User: The target is a bacterial HTH ArsR-type domain-containing protein, and the binder is a nanobody.

Target sequence: MKTEDHSFLKSETIENVSRIFKVLADPTRIKILYLLSQEECNVNHIAEVLEMSQSAVSHQLSMLRNLRLVKYRREEKTLFYSCDDEHVISLLKQAIEHSEHH

Starting nanobody: QVQLQESGGGLVQPGSSLRLSCAASGFTFKLYFMHWVRQAPGKGPEWVSSIVPLGRKTNYATSVKGRFSISRDNPSKTLYLQMNSLRPEDSAVYYCAASDILRPGGEDLRFDYRGQGTQVTVSS

Backbone model:
């Protein structure tokens, strides 16, 4: 940002917002977040619902976890994922509502 | 404007079956958990069942588990409750209710929308 004016958005804020929308720009991540907003799932369950390989799902979950958009708990040998950021889910909800009412 | 319109109630004998329907409009159905809640005369409301937006996961009150089945059809924006092996204690007004994915609701009886109800009476 060329402006150092306190009345404008900080560079860090702009970058964080940009990163959120880059995450949401991917159809696969949209599907994963939509599913995990309503139930806790392991990798096999997500792979079945989305008709994807487990390795592809695991890759996406690792990325989402690093961005703190999903979290997991361990139950024995299995990781169960859920949403970790209700603000991003709120943005997703608004985008879906907008898309469905146009 | 949001509308939830229940139908399918009636007067039946013990052991009978009924199927309730709830037609939804005015909101994005697939973003909402859907619920059935019932209220018998002189009692507070009782949560009966809930279903997640995709329809894959369902939950039931202990009193109805094994006898009732909740389902939804997202294309037609319709919620259903199949009630089998009906008992006199199932007599109540049954309400359709909805809560969005940010505040799932359910057993706590906190919903964004609730219908007007349909009467179910089970008696000899």

What is the site like?

Expert: It is mostly helical. One part includes the target's Tyr34, Leu35, Ser37, Gln38, His45 and Val49, with Glu39 in a loop. The other runs along a helix from Glu86 to Glu100, mixing charged and hydrophobic side chains. Numbering is sequential along each chain and follows no antibody scheme. All structures and outcomes here are computed rather than measured.

User: What does the nanobody replacement E107R do?

Expert: It is predicted to be harmless, but brings no gain over the start. Neither glutamate nor arginine makes a consistent target contact from this CDR3 position, which may be why reversing the charge matters so little. Glu107 stays.

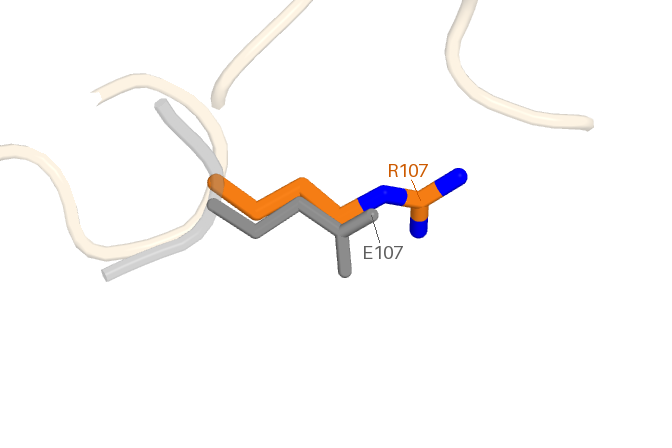
E107R is shown with the old side chain gray and the new one orange; target residues, blue in close-ups, are too distant to appear here. These views use one predicted model apiece and draw its polar contacts as dashes; the text counts only contacts that most of the models share.

User: How about P53M, in CDR2?

Expert: This variant falls far behind the start in the prediction. The binder's Pro53 rests against the target's Gln38, whereas with methionine the nanobody cannot be placed reliably. Proline restricts the backbone, so a flexible residue may leave the loop less well shaped for the site.

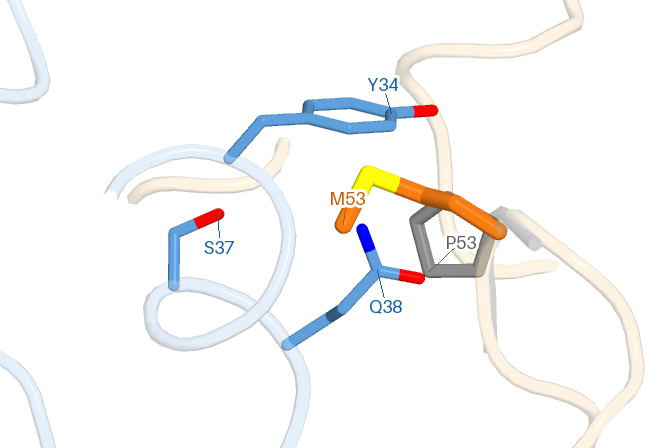
P53M is laid onto the earlier design's pose, beside target residues Tyr34, Ser37 and Gln38.

User: And a smaller side chain there, P53V?

Expert: It also underperforms the start by a wide margin in silico. No dependable pose emerges to show what becomes of the contact with the target's Gln38. Valine is compact and nonpolar like proline, so those properties alone appear insufficient.

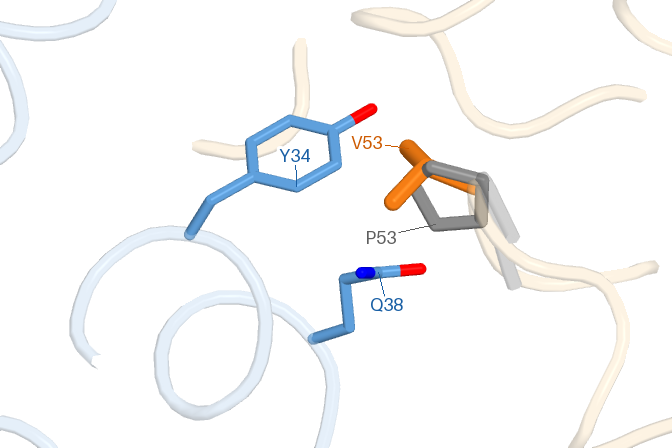
P53V appears with the target's Tyr34 and Gln38.

User: What happens next door with V52I?

Expert: It comes out ahead in the prediction and becomes the best design so far. The binder's Val52 only grazes the target's Gln38, while Ile52 packs against both Gln38 and Glu39. Isoleucine keeps valine's branching and adds a carbon, probably enough to reach the hydrocarbon portions of these polar side chains.

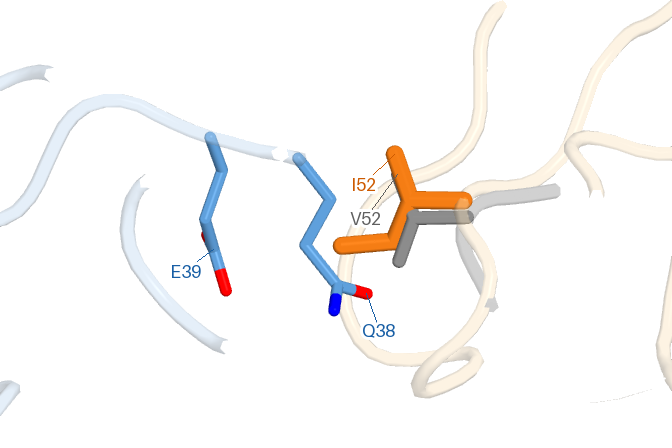
V52I is drawn beside target residues Gln38 and Glu39.

User: With Ile52 carried forward, how does D100F fare?

Expert: The variant is much less likely to bind, by the model. In the best design so far, Asp100 of CDR3 lies against the target's Lys93 and forms a salt bridge with it. Phenylalanine leaves the pose uncertain, plausibly because it removes the negative charge and adds bulk on a polar surface.

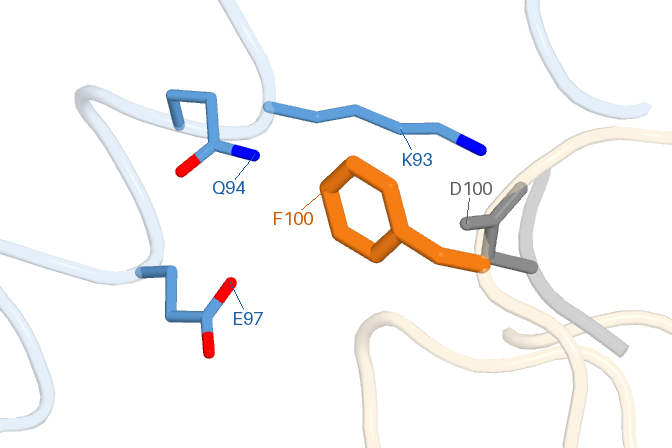
D100F is shown near the target's Lys93, Gln94 and Glu97.

User: What about P53S?

Expert: Serine is predicted to diminish binding sharply. Proline's packing against the target's Gln38 gives way to a complex with no trustworthy arrangement. A small polar side chain apparently cannot stand in for the ring.

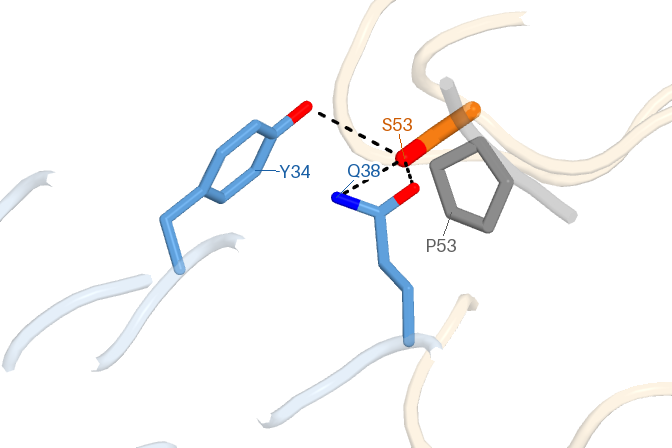
Target residues Tyr34 and Gln38 accompany this view of P53S.

User: How does R56Q, also in CDR2, compare?

Expert: It underperforms the best design so far in silico. The binder's Arg56 forms a salt bridge with the target's Glu39, hydrogen-bonds to His45 and packs against His45 and Val49. Glutamine merely brushes those residues and Leu35. Being shorter and neutral, it seems unable to engage this patch firmly.

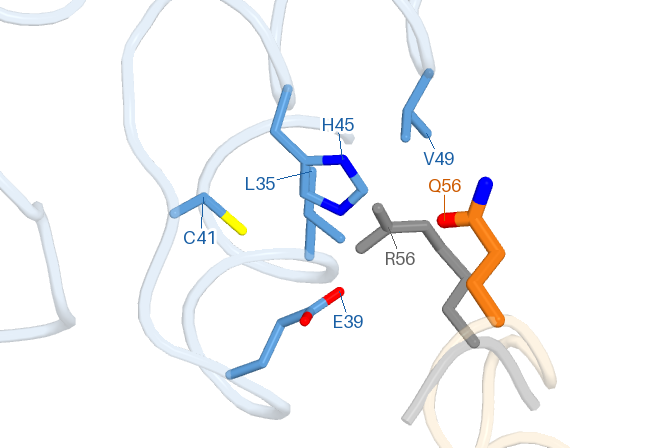
R56Q is shown among the target's Leu35, Glu39, Cys41, His45 and Val49.

User: And P53Q?

Expert: That replacement is predicted to be very harmful. Where proline sits against the target's Gln38, glutamine yields no reliable placement. Its ability to hydrogen-bond does not seem to compensate for losing proline.

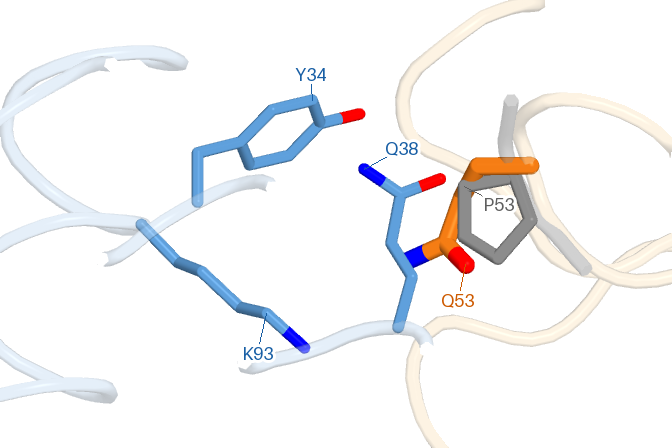
P53Q is pictured with target residues Tyr34, Gln38 and Lys93.

User: What does L31Q do in CDR1?

Expert: It comes out far behind in the prediction. The binder's Leu31 nestles against the target's Lys93, Ile96 and Glu97, but with Gln31 the pose is unresolved. Leucine suits a surface made from isoleucine and the carbon stems of charged residues, where a polar amide would probably be costly to bury.

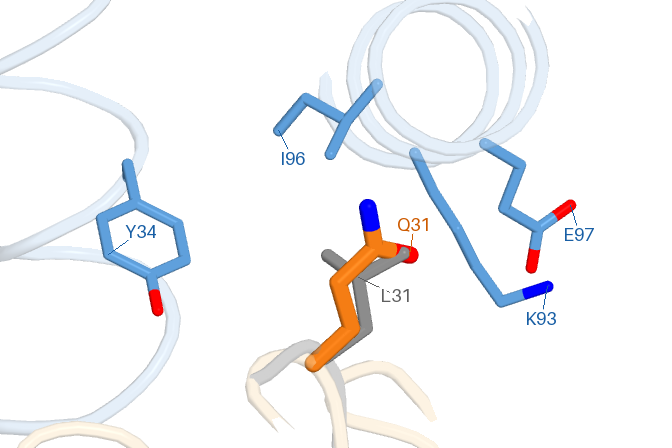
L31Q is overlaid on the earlier design's pose, with the target's Tyr34, Lys93, Ile96 and Glu97.

User: What is the outcome of R56Y?

Expert: It outperforms the best design so far in silico and is kept alongside Ile52. Tyrosine gives up arginine's salt bridge to the target's Glu39, but hydrogen-bonds to Glu39 and His45 and extends the packing from His45 and Val49 to Leu35 and Glu39. A ring with a polar tip seems well matched to this mixed surface.

Elsewhere, the binder's Lys57 gains a salt bridge with the target's Glu39, and its Ile101 now meets the target's Ser37, although Ile52 loses its Glu39 contact. These shifts may contribute to the result.

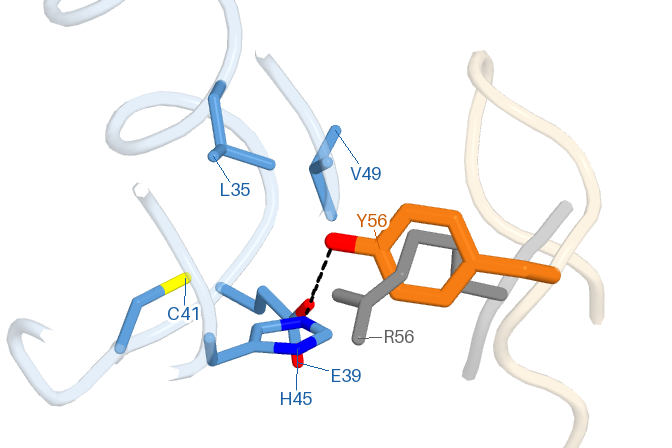
R56Y is drawn with target residues Leu35, Glu39, Cys41, His45 and Val49.

User: On that background, what about P53F?

Expert: The model makes this variant far less likely to bind. Phe53 retains proline's contact with the target's Gln38, adds a backbone hydrogen bond to it and reaches Tyr34. However, packing disappears between binder Leu54 and target Leu35, binder Asp100 and target Lys93, and binder Leu102 and target Ser90. Accommodating the large ring may disturb the wider interface.

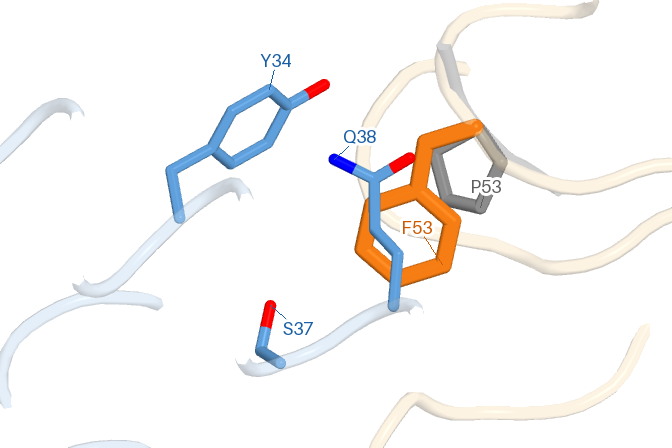
P53F appears beside the target's Tyr34, Ser37 and Gln38.

User: And P104K, in CDR3?

Expert: It is predicted to boost binding, so Lys104 joins Ile52 and Tyr56 in the best design so far. Pro104 has no persistent target contact, and lysine only skims the target's Ser37. So light a touch does not explain the gain, though altered loop flexibility or charge might.

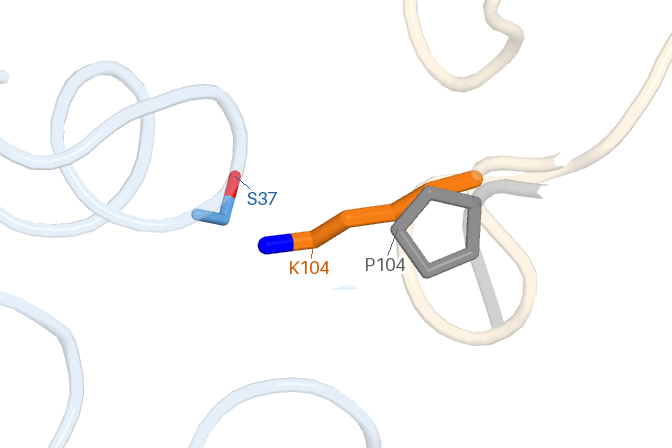
P104K is shown with the target's Ser37.

User: How does D100R do?

Expert: It underperforms heavily in silico. The binder's Asp100 packs and pairs its charge with the target's Lys93, while the arginine variant has no credible docking arrangement. Like charges may repel, but since neutral phenylalanine also fares poorly, losing aspartate's pairing is the simpler shared explanation.

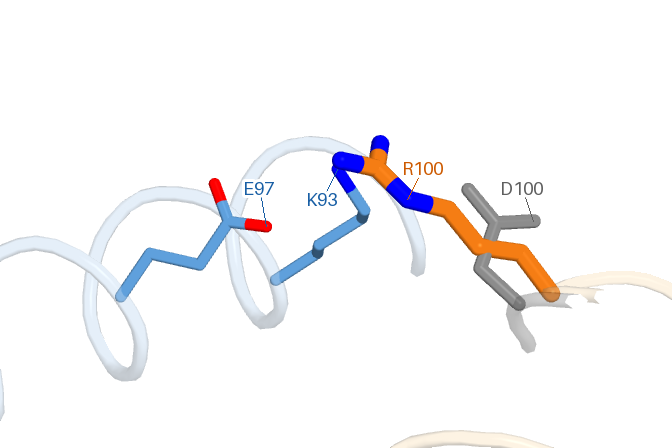
D100R is superimposed on the earlier design's pose, near target residues Lys93 and Glu97.

User: What about K30T, in CDR1?

Expert: The prediction is about level with the best design so far, and Lys30 stays. Both lysine and threonine hydrogen-bond through the backbone to the target's Tyr34, which probably makes the side chain less important here.

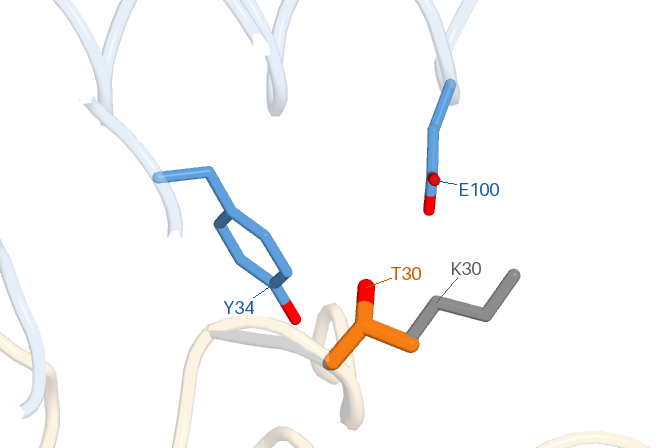
K30T is pictured alongside the target's Tyr34 and Glu100.

User: How does P53Q fare now that Tyr56 and Lys104 are present?

Expert: It again lands far behind in the prediction. This time there is a pose, in which Gln53 packs against the target's Gln38, as proline does, and adds a backbone hydrogen bond to it. The binder's Leu102 loses contact with the target's Glu86. Those changes hardly account for so large a drop, leaving proline's backbone constraint as a possible reason.

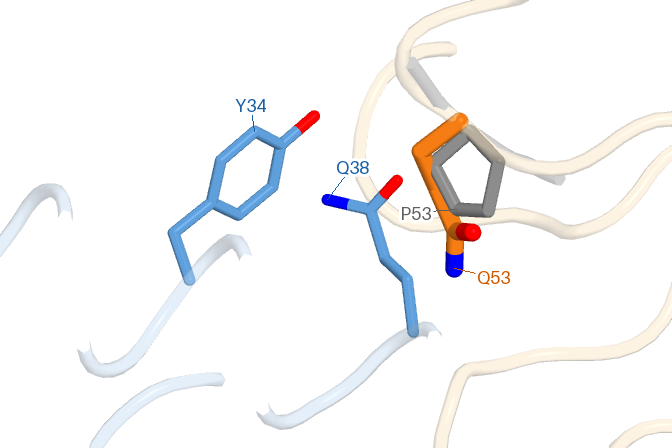
P53Q is seen here with target residues Tyr34 and Gln38.

User: What does T28R do?

Expert: This CDR1 replacement is predicted to be harmful. Thr28 lightly touches the target's Ile96, Glu97 and Glu100. Arginine packs against that Glu100, forms a salt bridge with it and hydrogen-bonds to its backbone, but the binder's Leu31 loses its packing on the target's Lys93. New polar contacts at the edge may be worth less than the fit they disturb.

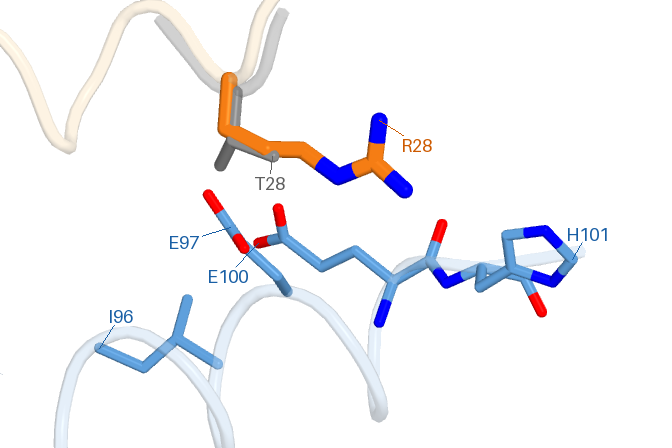
T28R is drawn near the target's Ile96, Glu97, Glu100 and His101.

User: And F33G?

Expert: The variant is less likely to bind, by the model, than the best design so far. Phe33 in CDR1 leans on the target's Gln38, whereas glycine makes no lasting contact. The binder's Ile101 also loses its packing against the target's Ser37, suggesting that the ring supports nearby parts of the interface.

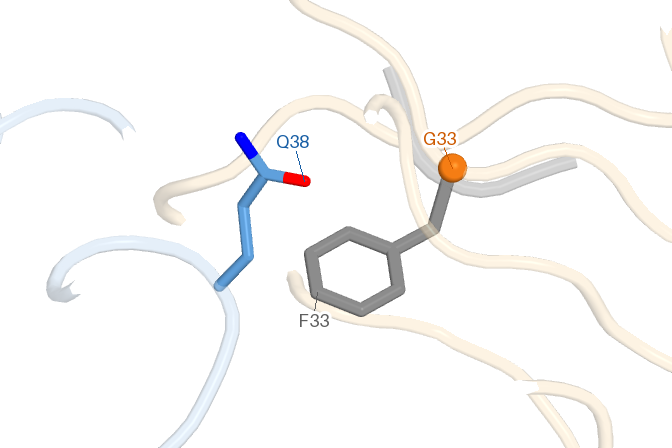
F33G is shown next to the target's Gln38.

User: Which design is best overall?

Expert: The one carrying V52I, R56Y and P104K. It far outperforms the start in silico, and its interface is predicted with confidence.

Final sequence: QVQLQESGGGLVQPGSSLRLSCAASGFTFKLYFMHWVRQAPGKGPEWVSSIIPLGYKTNYATSVKGRFSISRDNPSKTLYLQMNSLRPEDSAVYYCAASDILRKGGEDLRFDYRGQGTQVTVSS

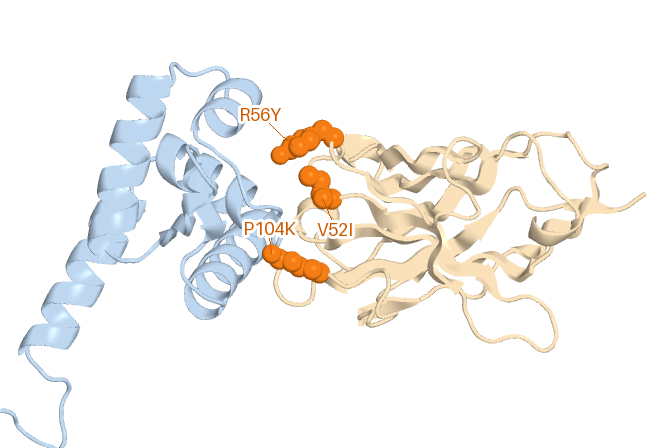
The whole final complex has the target in pale blue and the binder in pale orange, with side chains that differ from the start as orange spheres.

User: What does this target want from a binder?

Expert: The predictions favor surrounding the target's Gln38 with nonpolar side chains: the binder's Phe33, Ile52, Pro53 and Leu54, the last also contributing a backbone hydrogen bond. At binder position 56 they favor tyrosine, which can both pack and hydrogen-bond in the target's Leu35, Glu39, His45 and Val49 patch, while the binder's Lys57 pairs with Glu39.

Along the other part of the site, they favor hydrophobic contacts: binder Leu31 against target Lys93, Ile96 and Glu97, and binder Ile101 and Leu102 around target Ile89. The binder's acidic Asp100 complements the target's Lys93. Lysine is preferred to proline at binder position 104 for unclear reasons, while positions 30 and 107 tolerate the replacements tried.

On the binder, the predictions argue against replacing Pro53, putting phenylalanine or arginine at 100, using glutamine at 31 or 56, removing the ring at 33, or placing arginine at 28. They favor preserving the fit across the whole interface over adding contacts at a single position.